The starting design is a 63-residue minibinder against 3-hydroxyacyl-ACP dehydratase from Campylobacterota. All structures and binding effects described here come from computer prediction, not from measurement at the bench.

The target sequence, possibly a single domain of the enzyme, is MLIDKLYTIEFKDDTKAIVKLSNKNHPIFKAHFPDHPILPGFVHFEVIADAFNLHISTIKKAKFLKTALPEQTLIYTKDNNKFSVVSENEEIASFSI

The binder starts as EVELRYEELPPREVRKPDGGTVTVFPRRIRLRGKTFYIYFSNDPDNPRFYASSPELRFLLFPQ

Here is the predicted structure of the unmutated complex.
Amino acid sequence: MLIDKLYTIEFKDDTKAIVKLSNKNHPIFKAHFPDHPILPGFVHFEVIADAFNLHISTIKKAKFLKTALPEQTLIYTKDNNKFSVVSENEEIASFSI
Amino acid sequence: EVELRYEELPPREVRKPDGGTVTVFPRRIRLRGKTFYIYFSNDPDNPRFYASSPELRFLLFPQ
């Protein structure tokens, strides 16, 4: 709802969520940016709040190593208050709440 | 490596110039002693993700 159709949760449980990103024609990808569509890094915060039913207030030790791109599949893992985002077997972001 | 407060605020309805409405979902960000806002909307034609402040660029790009 909040980020309508930008991603689809294909699987989730208490510690893992598998998420498929939309194609490049989504308005968010068109706005960020023409000819170079990327997923804004703060979307990861919205995804874990949605997938794990969390209320987020403080983000600690946020690292954004690589941008996520349209049509990628992202794997979010939750280890207590620590989160990792993996794309194509490579960690692309991590943070704690 | 960055620490910030990322606070969800109540959704608000905003009237569009064409007479329709859109719901915005504000987020308040506190970073290095400053307060910033970003807004999401459920309008597929005009989503708002990003405040224009350069201090928030790391929320878009790798560091």

The binder's first strand pairs, backbone to backbone, with the target stretch from Ser57 to Ala62. Binder residues Tyr6, Ile38, Phe40, Phe49, Leu59 and Leu60 gather around target Phe42, while binder Arg27 forms a salt bridge with target Glu46. Each step alters the reference, meaning the best design so far, and is compared with it.

What is the net effect of p.Leu59Ser? A large predicted loss in binding. Leu59, in the binder's helix, lies against target Phe42 and Phe64 while its backbone hydrogen-bonds to target Gly41 and Phe42. The serine variant cannot be placed reliably. Serine has the same backbone groups, so the missing hydrophobic side chain is the likely cause.

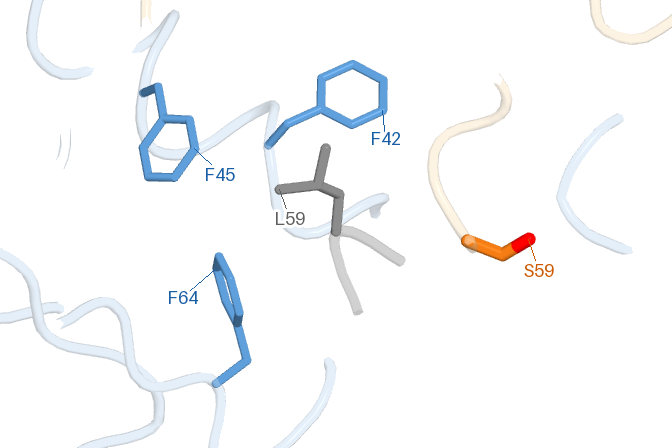
Binder p.Leu59Ser is overlaid on the reference pose, with the old side chain gray, the new one orange, and target Phe42, Phe45 and Phe64 blue. In every panel, a dashed line is a polar contact in that particular model; the text follows the consensus of the predictions, so the two can differ.

Which way does binding move with p.Phe61Leu? It is predicted to stay about level. In this binder loop, leucine touches target Phe33 and Ile38 as phenylalanine does, suggesting that the ring is dispensable. Binder Phe49 loses contact with target Val43, and the reference stays.

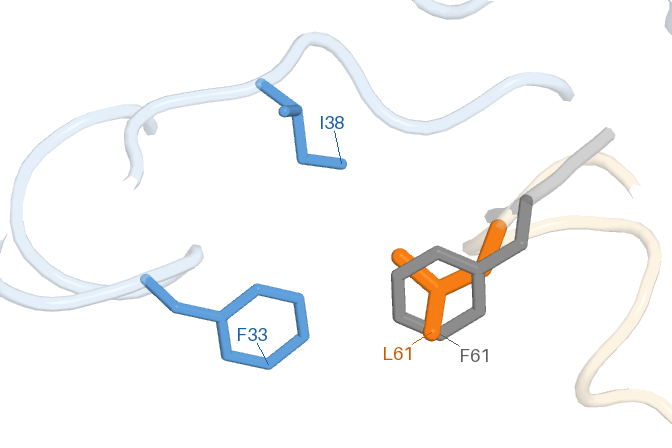
Binder p.Phe61Leu appears beside target Phe33 and Ile38.

Is it true that p.Tyr6Gln leaves binding about the same? No, predicted binding is far worse. Tyr6, on the binder's first strand, rests against target Phe42, Phe45 and Ile56 and hydrogen-bonds to target Glu46. Glutamine can form hydrogen bonds but has no broad ring, which may explain why no dependable pose emerges.

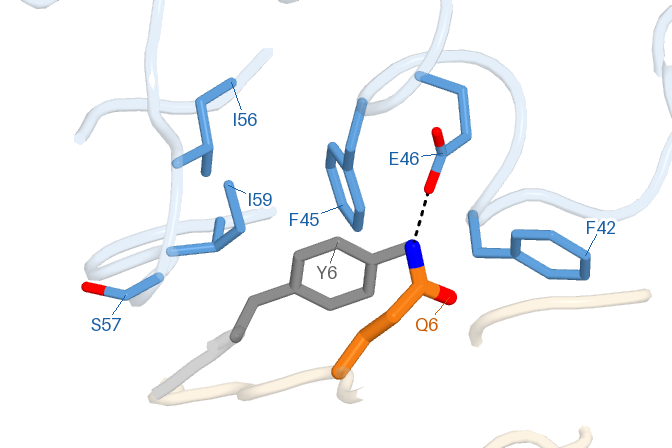
Binder p.Tyr6Gln is shown with target Phe42, Phe45, Glu46 and Ile56.

What do p.Ile38Phe, p.Asn42Pro and p.Pro44Lys add up to? A large predicted gain, and all three enter the reference. On the binder's fourth strand, residue 38 meets target Phe42 before and after. In the following loop, residue 42 trades a glancing contact with target Met1 for one with target Pro27, and residue 44 stops brushing that proline.

Elsewhere, binder Arg27 and Phe40 gain contacts with target Leu2 and Pro27 respectively, although binder Phe49 loses target Ile3 and Val43, and binder Glu8 approaches the like-charged target Glu46. Moving a proline may reshape the loop, but this step cannot assign credit.

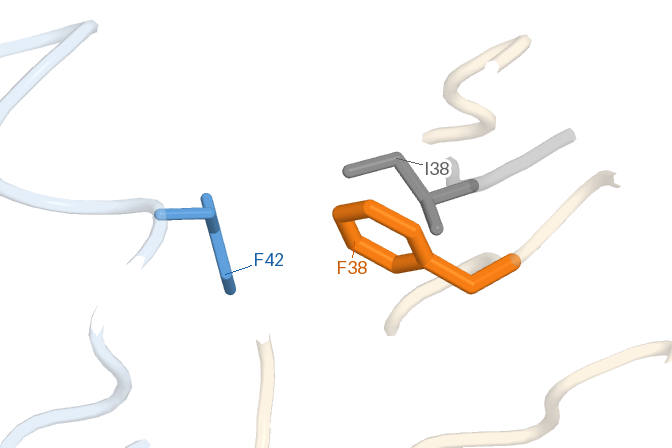
Binder p.Ile38Phe is drawn against target Phe42.

In which direction does p.Arg48Met take binding? Steeply downward, by prediction, leaving no trustworthy pose. Arg48, on the binder's fifth strand, only grazes target Ala31, so its contacts do not explain the cost of replacing it with an uncharged side chain.

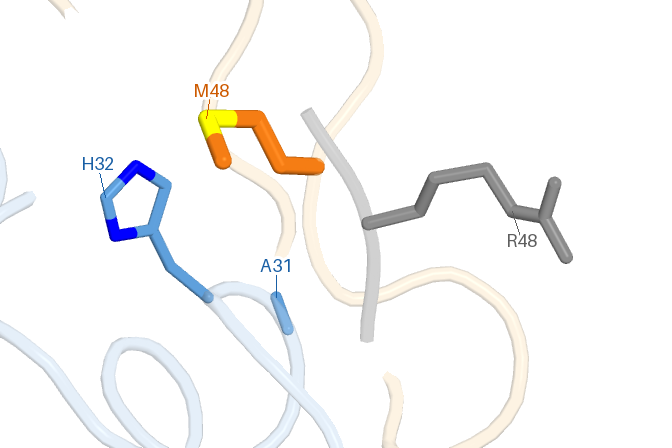
Binder p.Arg48Met is overlaid on the reference pose near target Ala31 and His32.

Does the p.Tyr6Asp variant bind about as well as the reference? No, it is modelled as far worse, with no settled placement. Aspartate removes the ring that lies against target Phe42, Phe45 and Ile59, and its negative charge would probably repel target Glu46.

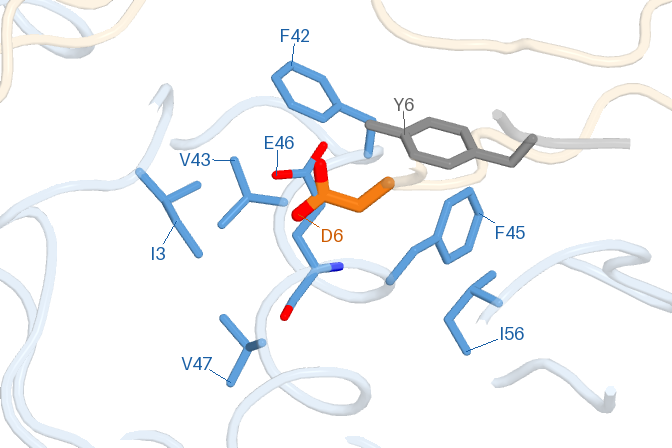
Binder p.Tyr6Asp is set on the reference pose among target Phe42, Phe45 and Glu46.

What is the combined effect of p.Val2Leu, p.Leu4Ala and p.Arg27Trp? A heavy loss in computed binding, and an uncertain pose. Binder Val2 and Leu4 pair with the target backbone at Lys61, Ala62 and Ile59. Alanine offers less packing against that isoleucine, and tryptophan on the binder's third strand cannot keep the salt bridge to target Glu46. Any of the changes could contribute.

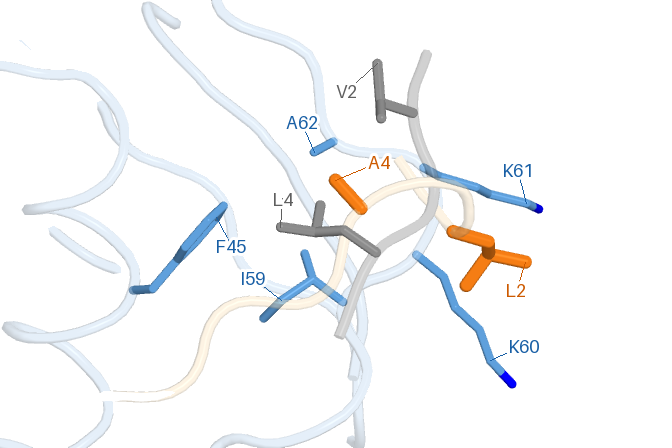
Binder p.Leu4Ala and p.Val2Leu are overlaid on the reference pose along target Ile59 to Ala62.

Where does binding go with p.Val2Met? Sharply down, in the prediction. Near the binder's N-terminus, methionine keeps the backbone hydrogen bond to target Lys61 but exchanges the one to target Ala62 for a packing contact. Binder Arg27 and Pro47 also lose touch with target Leu2 and Lys30 respectively. Valine's branched side chain favors extended backbones and may hold this end better.

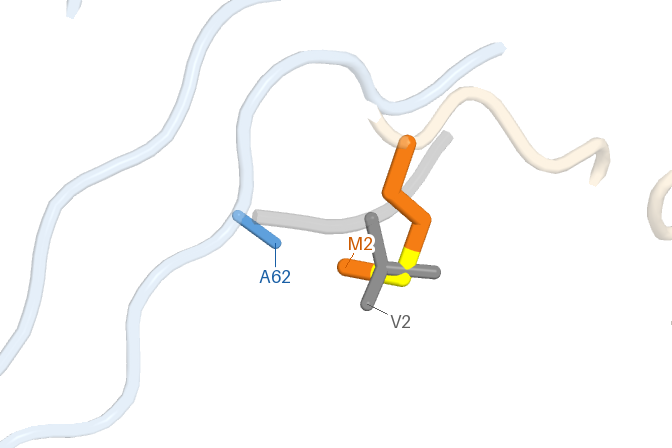
Binder p.Val2Met appears next to target Ala62.

Are the p.Phe40Tyr variant and the reference about equal in binding? Yes, as predicted, and the reference keeps phenylalanine. Either ring on the binder's fourth strand contacts target Leu2, Pro27 and Ile28. Tyrosine adds a hydrogen bond to the backbone of target Ile28, which perhaps only repays the cost of taking its hydroxyl out of water.

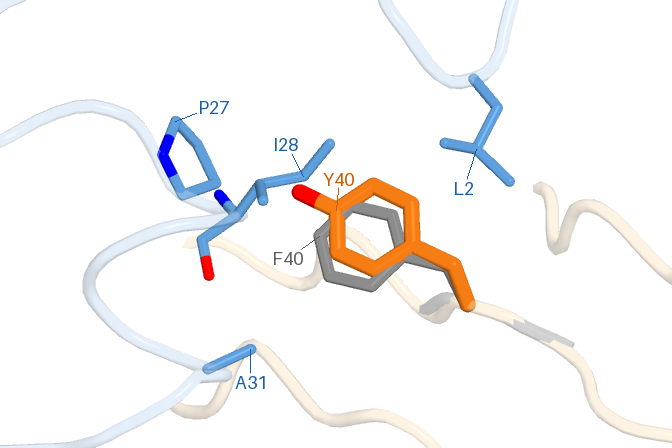
Binder p.Phe40Tyr is shown with target Leu2, Pro27, Ile28 and Ala31.

What is the net result of p.Leu4Phe, p.Tyr6Val and p.Phe25Ile? A large predicted loss, without a convincing pose. In the reference, binder Leu4 contacts target Ile59, and binder Phe25, on the third strand, covers target Met1 and Leu2. Both change shape, while valine lacks the ring and hydroxyl of binder Tyr6. Earlier steps make that loss a plausible cause, though it is not isolated here.

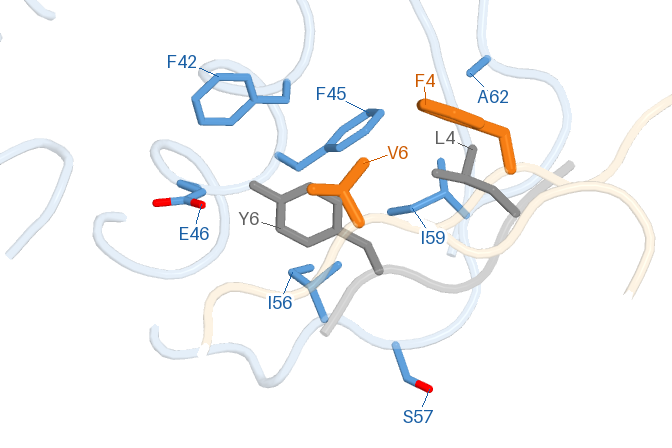
Binder p.Tyr6Val and p.Leu4Phe are laid on the reference pose near target Phe45, Glu46 and Ile59.

Which way do p.Tyr6Pro, p.Phe40Leu and p.Leu60Tyr move binding? Far downward in the model, which cannot position the variant with confidence. Proline lacks the amide hydrogen used in strand pairing, just where binder Tyr6 bonds to target Ser57. Leucine offers less surface to target Leu2, Pro27 and Ile28, and tyrosine in the binder's helix may crowd target Phe42. These effects cannot be separated.

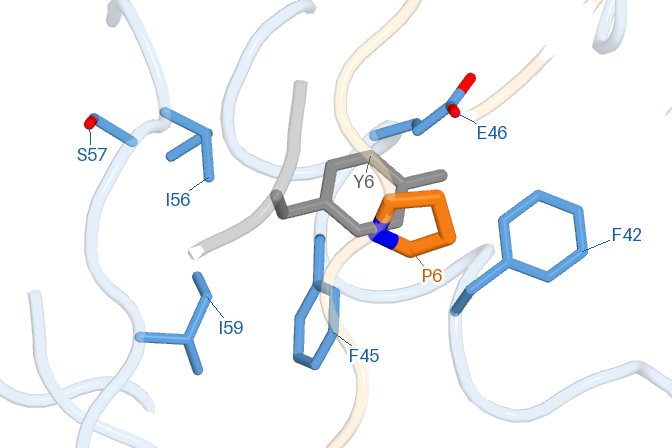
Binder p.Tyr6Pro is overlaid on the reference pose beside target Phe42, Phe45, Glu46 and Ser57.

Is it true that p.Phe61Leu, made on the present reference, leaves binding much as it is? Yes, predicted binding is about equal, and the change is not kept. Binder Phe61 now touches target His32 and Phe33. Leucine retains only the latter contact, which appears to suffice.

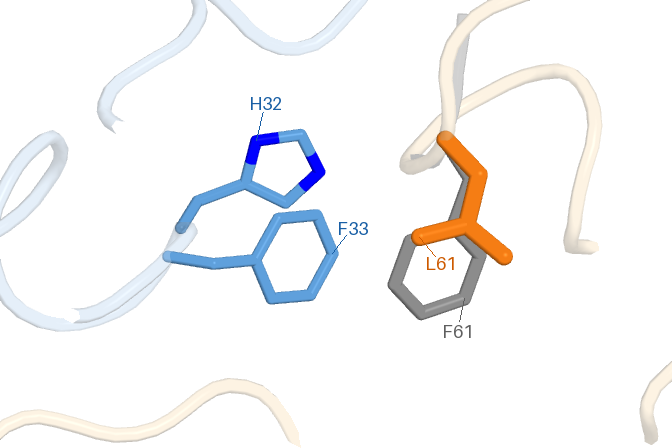
Binder p.Phe61Leu is drawn with target His32 and Phe33.

What comes of combining p.Tyr6Trp, p.Leu59Tyr and p.Leu60Phe? A large drop in expected binding, with no reliable pose. In the reference, binder Tyr6 and Leu60 lean on target Phe42, and binder Leu59 on target Phe45 and Phe64. Every replacement is bulkier, so crowding is plausible, though no single change can be blamed.

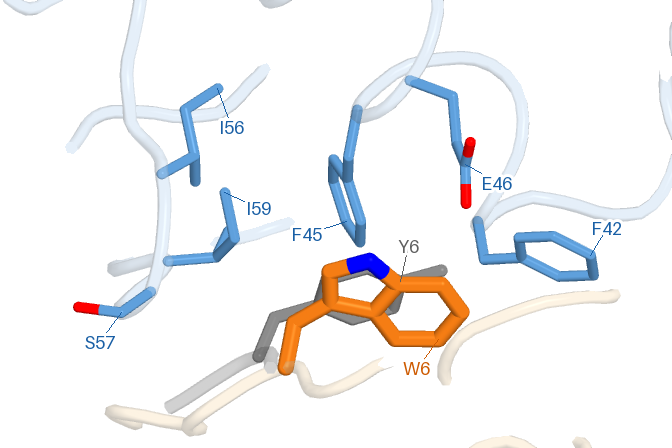
Binder p.Tyr6Trp appears among target Phe42, Phe45, Glu46 and Ile59.

In which direction does binding shift with p.Phe49Arg, p.Leu59His and p.Leu60Phe? Strongly downward, by computation, and the placement becomes doubtful. Phe49, on the binder's fifth strand, nestles among target Ile28, Ala31, His32, Pro40 and Phe42. The changes bring charge to that largely nonpolar patch, and polarity and bulk to the binder helix facing the target's phenylalanines. Each could be a mismatch.

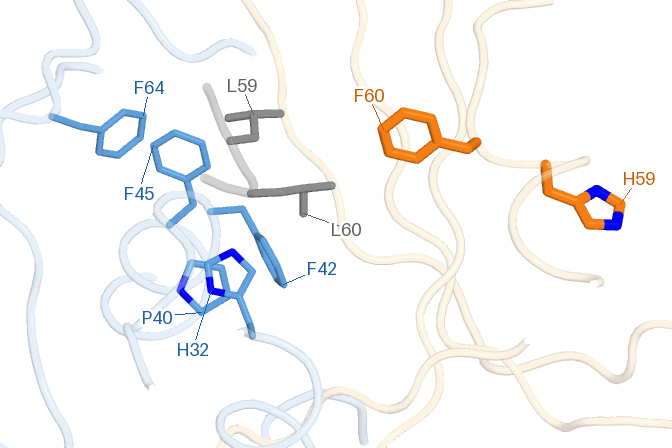
Binder p.Leu59His and p.Leu60Phe are set on the reference pose by target His32, Phe42, Phe45 and Phe64.

Does the p.Phe49Trp variant roughly match the reference? No, its predicted binding is far weaker. Tryptophan touches the same target residues as phenylalanine, and binder Phe40 even gains contact with target Ala31. The contacts do not account for the loss, though the larger ring may fit awkwardly.

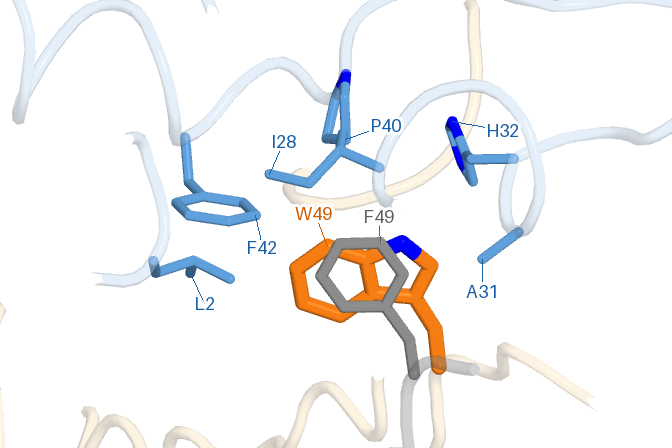
Binder p.Phe49Trp is shown among target Ile28, Ala31, His32, Pro40 and Phe42.

What is the overall effect of p.Glu1Gln, p.Phe40Trp and p.Phe49Leu? A large computed loss, with the pose unresolved. Glutamine removes the binder's terminal acidic side chain beside target Lys61 and Lys63. Tryptophan adds bulk near target Pro27 and Ile28, and leucine removes a ring beside target His32 and Phe42. Their individual shares are unknown.

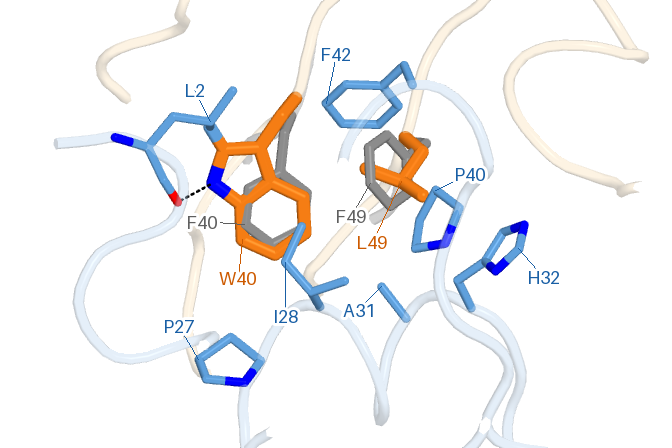
Binder p.Phe49Leu and p.Phe40Trp appear with target Pro27, Ile28, His32 and Phe42.

Which way does p.Phe49Glu send binding? Far down, according to the prediction, and no credible pose remains. Glutamate would replace the ring against target Ile28, Pro40 and Phe42 with a charge that is probably costly to bury. Taken with the tryptophan result, this suggests that the site selects for both shape and nonpolar character.

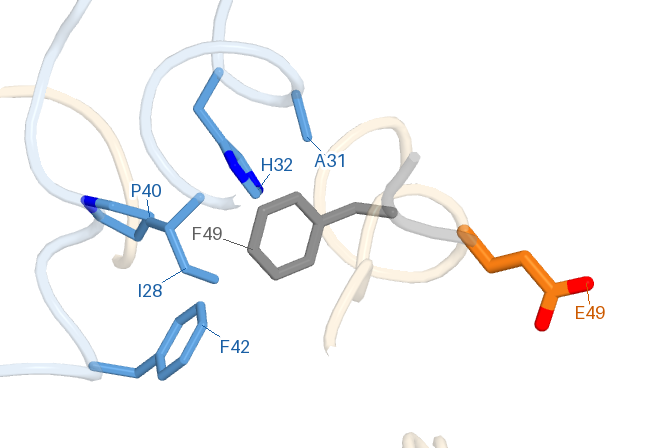
Binder p.Phe49Glu is drawn beside target Ile28, His32, Pro40 and Phe42.

Do the p.Phe38Ile variant and the reference bind about equally? No, the variant is predicted to bind better and becomes the reference. The restored isoleucine still meets target Phe42. Binder Pro42, Pro47 and Phe61 gain packing against target Pro27, Ala31 and Ile38 respectively, while binder Leu60 loses its backbone hydrogen bond to target His32. The smaller side chain may let the surrounding loops settle closer.

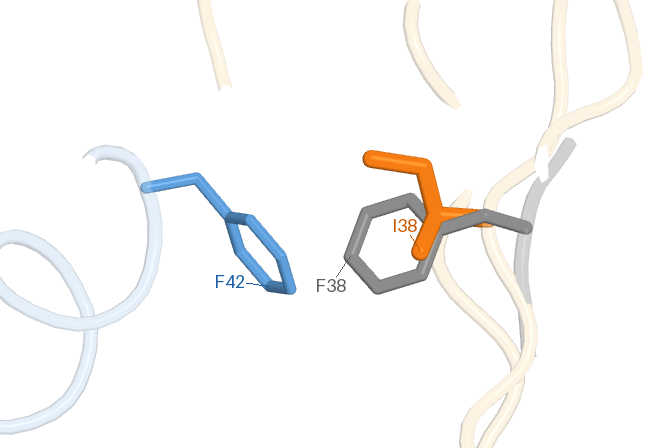
Binder p.Phe38Ile appears against target Phe42.

That variant is the best design overall, and its sequence is EVELRYEELPPREVRKPDGGTVTVFPRRIRLRGKTFYIYFSPDKDNPRFYASSPELRFLLFPQ

It differs from the start only by p.Asn42Pro and p.Pro44Lys, yet is predicted to bind far better, with a confidently modelled interface. The gain therefore belongs to this pair of loop changes, although neither is tested alone.

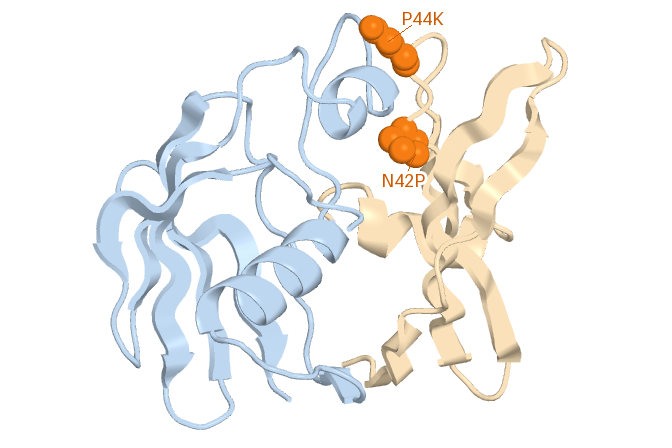
The whole complex shows the target in pale blue and the binder in pale orange, with side chains that differ from the start as orange spheres.

What, then, does this target want from a binder? The predictions favor closely fitted nonpolar side chains around target Phe42. On the binder, that means tyrosine at 6, offering a ring and a hydrogen bond to target Glu46, phenylalanine at 49, leucine at 59, and isoleucine over phenylalanine at 38. They also favor valine at 2 leading into the paired strand, arginine at 48 for reasons that remain unclear, and proline at 42 together with lysine at 44. Binder Leu4, Arg27 and Leu60 look useful, but are changed only in combinations.

The binder has some freedom at 40, for tyrosine, and at 61, for leucine. The predictions argue against small polar or charged replacements in the hydrophobic center, and against enlarging its side chains, even when the larger residue keeps every contact.